# Fitting a nanobody to a helical surface of Speckle-type POZ protein

How does a binder cover hydrophobic side chains that lie among positive charges? This site on a Strongyloides protein, identified as Speckle-type POZ protein by orthology to the human one, poses that problem. Its helices present leucines and aromatic rings alongside lysine and arginine.

Target sequence, possibly a single domain: MVNFLYTRRSPRMDEMAIEMLKIAEKYKLEELKLIATKSLLSSLNVENACEYLEKSEMYSAKVLKEFVIRYIYLNAKEVVKSEKWSRIVTLYPLLLARIFNVAVDID

Starting nanobody: QVQLAESGGGLVQPGGSLRLSCSASGGTDFIIIMGWYRQAPGKQRELVASIFNNRNGNTNYADSVKGRFTISRDNVEKRVYLEMNNLKPEDTAVYYCNAFTISGEYWGQGTQVTVSS

Structure prediction before any mutation:
């Protein structure tokens, strides 16, 4: 009971935010894109990081992409074990390269 | 504009402890990451610890401080803390609070930490 009441995640809320991001890009609604971005950043975790990175590329969400890339670099030990990591390596090699570029700003 | 204010630095003996505090004020911005960097004389600034403003509150630490330092946050007060235990002379540095927000990156003025006998 307590864990259910304190879960911070609803799969529907994540799906709604991703759909909001898609709609915002389709209609060039920058304020809506920022609203969706804030929601996605709030829900960001190891399991969804690769998906959020892909969606940020698909929907031209620059702010989301910047922070998801930084998240992935800082949490790489866990993110590379995620189901969708191989998808990033295979389909988005330039995004993979940008993850290593973050090392200059952090290290 | 976000303004960051550090406190809690000082002189401590090896093996001692300090707690740094950083508060954010001035802006209505959405803060995404807060953290601590340090710079020792003659060295480049390096990440010490960071904490994401996500539901899980993910934290990251430099290898050199893992197990000795703990970052935490108070979302109500927009504060971040660094608890530093078992301090060593190599921890001597100016410690800077850092925040990444939607509008940009911000830095505090720095607080000196000196670990010496």
């Amino acid at each position: 009971m307590v864990n259910f009441l304190y879960t911070r995640r609803s799969p529907r809320m994540d799906e709604m935010a991703i759909e909001m991001l898609k709609i915002a890009e389709k209609y060039k609604l920058e304020e809506l894109k920022l609203i969706a971005t804030k929601s996605l950043l709030s829900s960001l975790n190891v399991e969804n990081a690769c998906e959020y990175l892909e969606k940020s590329e698909m929907y031209s969400a620059k702010v989301l992409k910047e922070f998801v890339i930084r998240y992935i670099y800082l949490n790489a030990k866990e993110v590379v074990k995620s189901e969708k990591w191989s998808r990033i390596v295979t389909l988005y090699p330039l995004l993979l390269a940008r993850i290593f570029n973050v090392a200059v700003d952090i290290d | 504009q976000v303004q960051l204010a550090e406190s809690g630095g000082g002189l401590v003996q090896p093996g001692g402890s300090l707690r740094l505090s950083c508060s954010a004020s001035g802006g209505t911005d959405f803060i995404i990451i807060m953290g601590w960097y340090r710079q020792a004389p003659g060295k480049q600034r390096e990440l010490v610890a960071s904490i994401f403003n996500n539901r899980n509150g993910n934290t990251n630490y430099a290898d050199s401080v893992k197990g000795r330092f703990t970052i935490s946050r108070d979302n109500v007060e927009k504060r971040v803390y660094l608890e530093m235990n078992n301090l060593k002379p190599e921890d001597t540095a100016v410690y800077y609070c850092n925040a990444f927000t939607i509008s940009g990156e911000y830095w505090g003025q720095g607080t000196q930490v000196t670990v010496s006998s």

Numbering is sequential along each chain and follows no antibody scheme. All structures and binding effects described here come from computation, not from experiment.

At the start, binder I32, I33 and F100 gather around target F67, while the CDR2 loop meets target S42, L44, Y71 and L74. Each variant changes the nanobody and is compared with the running best, initially the starting design.

## F52Q

F52Q, in CDR2, is predicted to impair binding. The original phenylalanine rests against target Y71 and L74, whereas the glutamine variant cannot be placed reliably. A polar amide is probably a poor substitute for a ring on this hydrophobic patch.

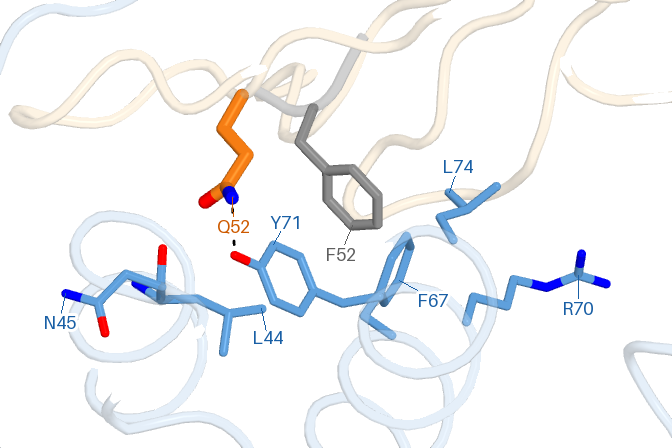
F52Q near target Y71 and L74, with the old side chain in gray, the new one in orange and target residues in blue. Each close-up shows one of several predicted models, with close polar atoms joined by dashes; the text follows the consensus of the predictions, so the two can differ.

## T101G

T101G, in CDR3, is predicted to improve binding and becomes the running best. Both threonine and glycine only graze target F67, but neighboring binder I102 gains contact with target V63. Glycine's backbone freedom may let the loop settle more comfortably.

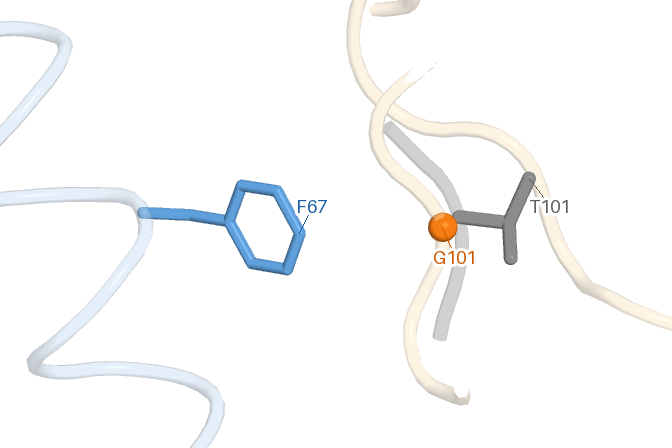
T101G beside target F67.

## I33R

The CDR1 change I33R is predicted to be strongly deleterious. Isoleucine lies against target F67 and R70, and with arginine no dependable binding mode emerges. The likely cost is lost nonpolar packing, together with a positive charge close to target R70.

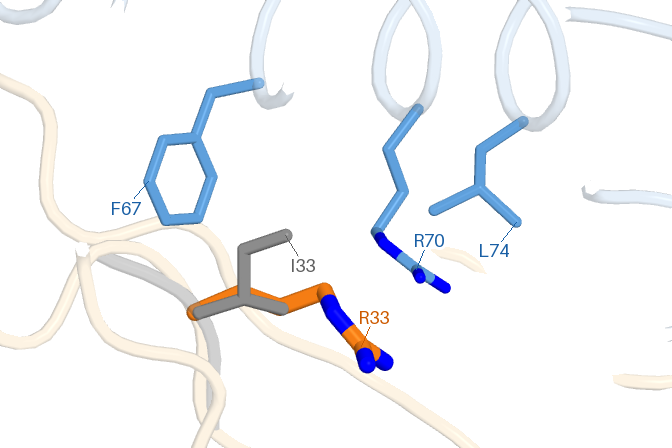
I33R laid onto the earlier pose, with target F67, R70 and L74.

## S50G, G101I and I102Y

Together, S50G, G101I and I102Y are predicted to destabilize the complex severely. Beforehand, binder S50 and G101 merely brush target L74 and F67, respectively, and I102 sits against target K38 and V63. The variant's placement is uncertain. Added bulk in CDR3 may be responsible, but the effects cannot be separated.

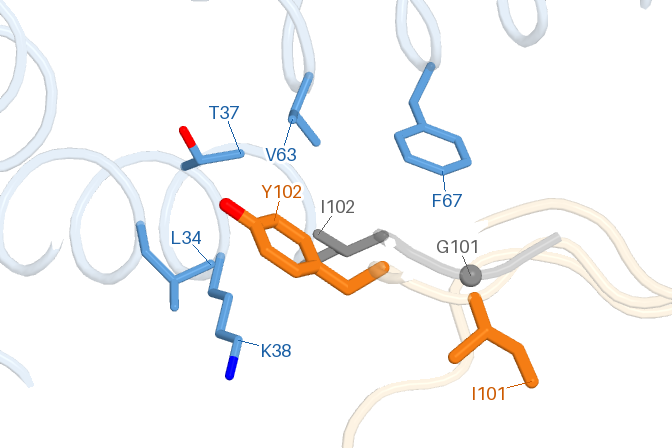
I102Y and G101I near target K38, V63 and F67.

## I32V, N54F and N58F

Combining I32V, N54F and N58F is predicted to be very harmful. In the running best, I32 touches target L41 and F67, N54 hydrogen-bonds to the backbone of target L44, and N58 hydrogen-bonds to target Y71. Phenylalanine side chains can make neither bond, which may help explain why no convincing complex is found.

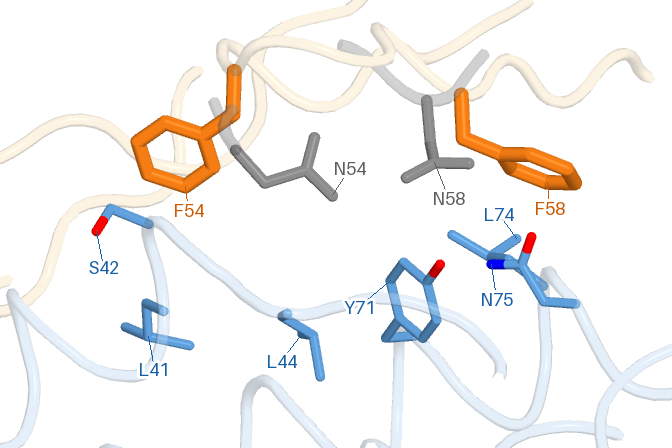
N54F and N58F with target S42, L44 and Y71.

## F52V

F52V is predicted to impair binding greatly. It removes the ring that lies on target Y71, and the binder's position becomes unclear. Valine is hydrophobic but short and branched, so nonpolar character alone seems insufficient here.

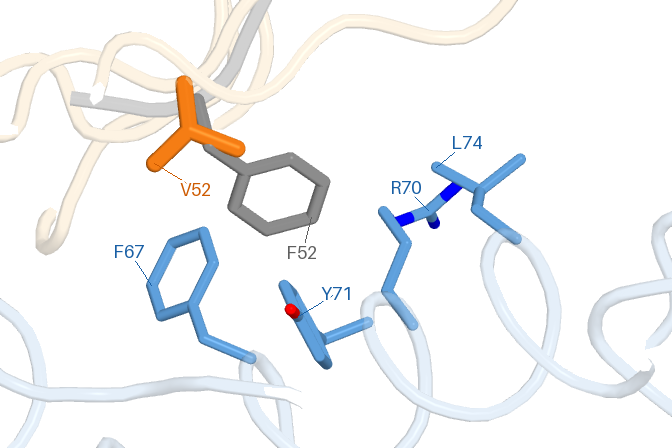
F52V overlaid on the earlier pose, near target F67, Y71 and L74.

## F30N

In CDR1, F30N is predicted to be highly deleterious. Phenylalanine leans on target K38, while the asparagine variant has no well-defined bound arrangement. A short, neutral amide probably gives up contact with the lysine and offers little in return.

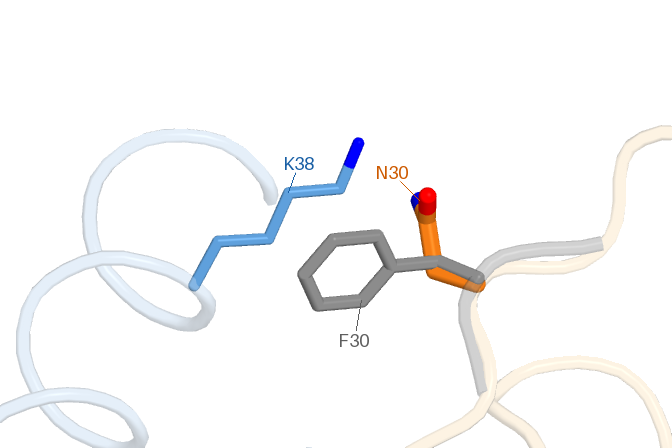
F30N superimposed on the earlier pose beside target K38.

## F52Y

F52Y is predicted to destabilize the complex sharply. Phenylalanine contacts target Y71, and adding just a hydroxyl leaves no trustworthy model of the interface. The ring tip may have too little room for an oxygen, or no hydrogen-bond partner for it.

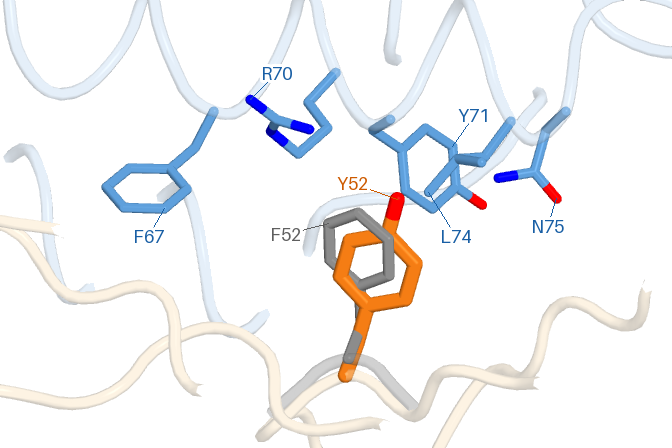
F52Y laid onto the earlier pose among target Y71, L74 and N75.

## F30E

F30E is predicted to improve binding greatly and is carried forward. Glutamate keeps the packing that phenylalanine makes against target K38 and adds a salt bridge. Lysine has a hydrocarbon stem and a positive tip, and glutamate appears to have the length and charge to complement both.

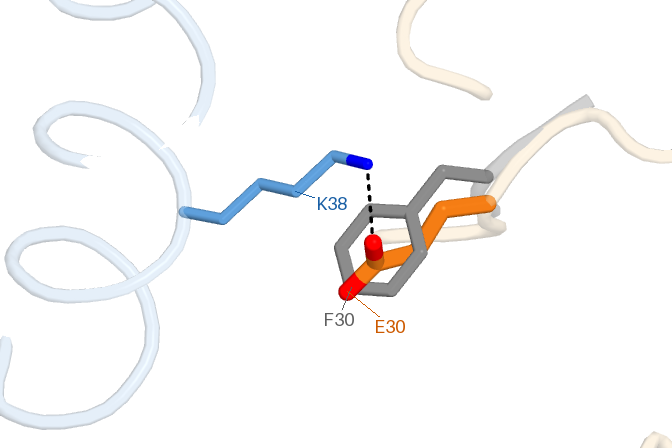
F30E beside target K38.

## N56D, N58T and I102L

The combination of N56D, N58T and I102L is predicted to be beneficial, and all three enter the running best. Binder D56 stays at the margin near target N45, and T58 preserves both packing and a hydrogen bond with target Y71. Position 102 trades target L34 and V63 for K38, while binder F52 loses a contact with target L44. These exchanges neither clearly explain the gain nor single out one change.

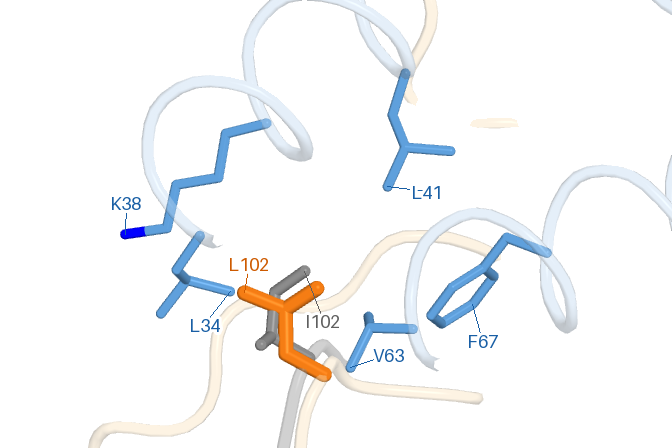
I102L with target L34, K38 and V63.

## I32W

I32W is predicted to be neutral, so isoleucine stays. Tryptophan retains contact with target L41 and F67 and also reaches K38 and S42. Elsewhere, binder D63 gains a salt bridge to target K77, binder L102 meets target F67, and binder R55 no longer has its charge near target R9. The site evidently has room for a large ring, but the added contacts bring no clear predicted benefit.

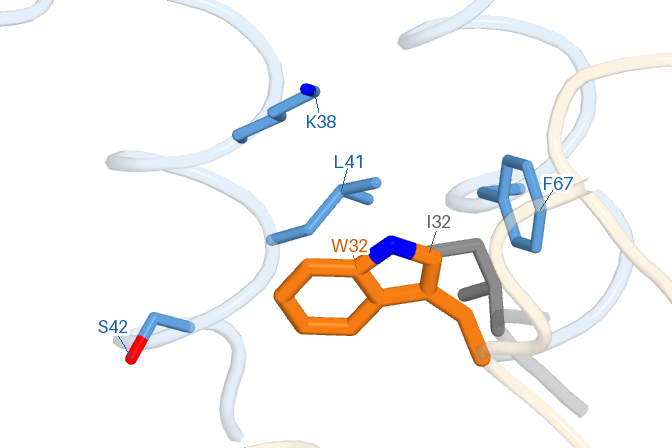
I32W among target K38, L41, S42 and F67.

## N54V

N54V, in CDR2, is predicted to be very harmful. Asparagine hydrogen-bonds to the backbone of target L44, and the valine variant finds no credible fit. Valine's side chain cannot replace that bond and may leave a target backbone group without a partner.

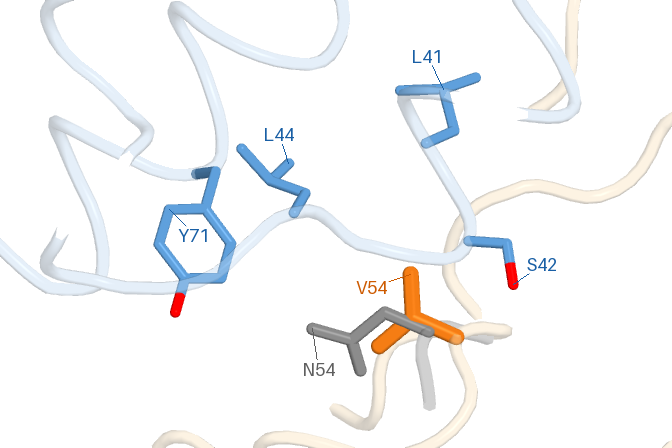
N54V overlaid on the earlier pose near target S42 and L44.

## F52L, R55E and F100L

Making F52L, R55E and F100L at once is predicted to impair binding severely. The replaced rings contact target Y71 and L74 (from F52) and target F67 and R70 (from F100). Binder R55 shares a backbone hydrogen bond with target S42 and lies near target R9. Reversing its charge might ease repulsion, yet the variant has no reliable placement, and the blame cannot be divided.

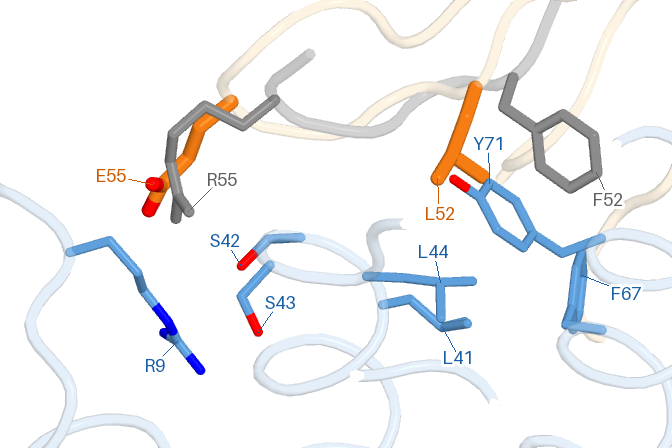
F52L and R55E with target R9, S42 and Y71.

## N54P

N54P is predicted to destabilize the complex greatly. Once more the amide that bonds to the backbone of target L44 is gone, and the binding mode is unresolved. Proline may also distort the loop, but the missing polar group is an explanation it shares with valine and phenylalanine.

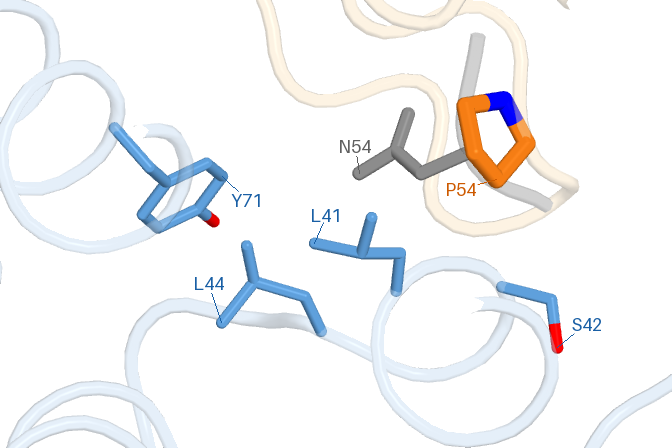
N54P near target L41, S42 and L44.

## E30Y

E30Y is predicted to be strongly deleterious. Glutamate both lies along target K38 and pairs with its charge, whereas the tyrosine variant cannot be positioned with confidence. The loss of the salt bridge is the likely cause, since a neutral ring cannot supply one.

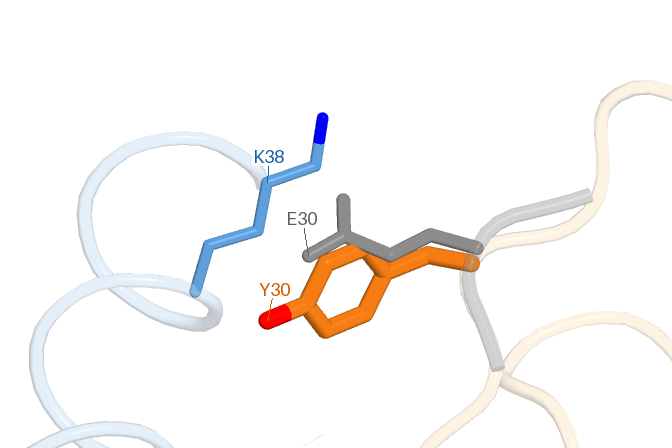
E30Y laid onto the earlier pose beside target K38.

## F100R

F100R, in CDR3, is predicted to stabilize the complex and joins the running best. Like phenylalanine, arginine lies against target F67 and R70, and its long chain and flat guanidinium group may stand in for the ring. It also puts a positive charge near target R70, so the contacts do not explain the improvement.

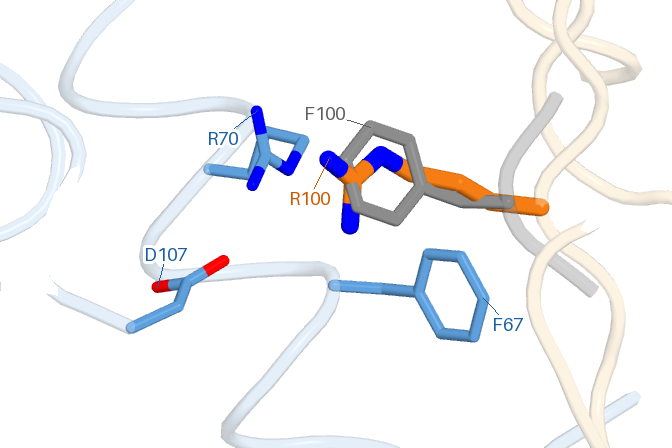
F100R with target F67, R70 and D107.

## I33M, R55D and T58H

As a group, I33M, R55D and T58H are predicted to be very harmful. The nanobody shifts: position 33 leaves target F67 and R70 for K38, position 58 leaves target Y71 for L34, and position 55 loses target R9 and S42 without finding a lasting partner. Binder F52 and N60 also lose their respective contacts with target L74 and N75. With so much displaced, no single cause can be assigned.

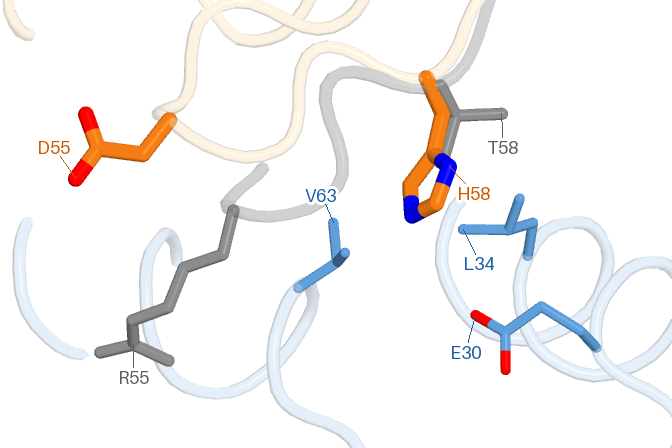
R55D and T58H near target E30, L34 and V63, with the old binder laid onto the new pose.

## D56L

D56L is predicted to be harmless but brings no clear gain, and aspartate is kept. Leucine makes fuller contact with target N45, which aspartate only skims, and binder R55 picks up target S43. Tolerance of such different side chains suggests that this edge position contributes little.

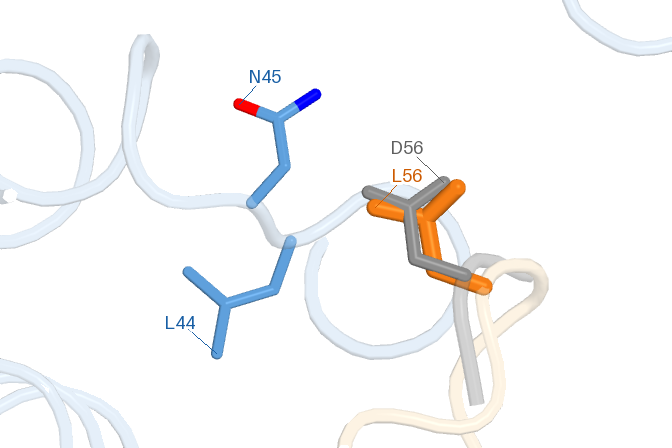
D56L beside target L44 and N45.

## E30A, I32S and R100S

E30A, I32S and R100S are jointly predicted to impair binding. In a shifted complex, binder A30 loses the salt bridge to target K38, and S32 keeps target F67 but loses L41. Binder S100 leaves target F67 and R70 and scarcely reaches K38. Shortening these side chains probably removes support from both CDR1 and CDR3, though each change's share is unknown.

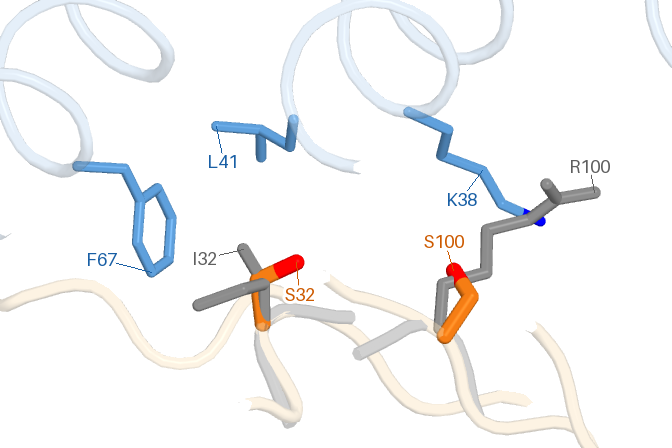
R100S and I32S near target K38, L41 and F67, with the old binder overlaid on the new pose.

## The final design

The best design overall carries F30E, N56D, N58T, F100R, T101G and I102L. Together they are predicted to improve binding greatly over the start, and the interface is modelled with confidence.

Final sequence: QVQLAESGGGLVQPGGSLRLSCSASGGTDEIIIMGWYRQAPGKQRELVASIFNNRDGTTNYADSVKGRFTISRDNVEKRVYLEMNNLKPEDTAVYYCNARGLSGEYWGQGTQVTVSS

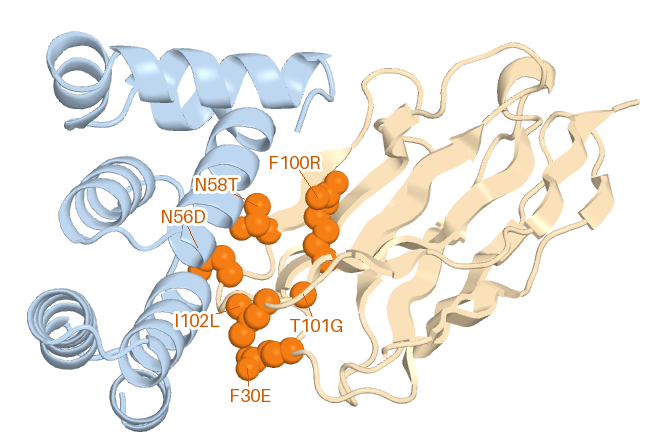
The final complex, with the target in pale blue, the binder in pale orange and side chains that differ from the start as orange spheres.

## What this target wants from a binder

The predictions favor glutamate at binder position 30 to pair with target K38, phenylalanine at 52 against target Y71 and L74, and asparagine at 54 to bond with the backbone of target L44. Binder T58 and framework N60 extend the interface along target Y71, L74 and N75.

Around target F67, they favor side chains with substantial packing surface: isoleucine at binder position 33, isoleucine or tryptophan at 32, and arginine over phenylalanine at 100. Glycine is preferred to threonine at 101, and 56 accepts aspartate or leucine. Support for binder T58 and L102 comes only from a combined change.

The predictions argue against neutral replacements at 30, arginine at 33, even close analogues of phenylalanine at 52, and nonpolar residues at 54. Charge is best judged position by position: binder residues 33 and 100 both face target F67 and R70, yet arginine is predicted to be helpful only at 100.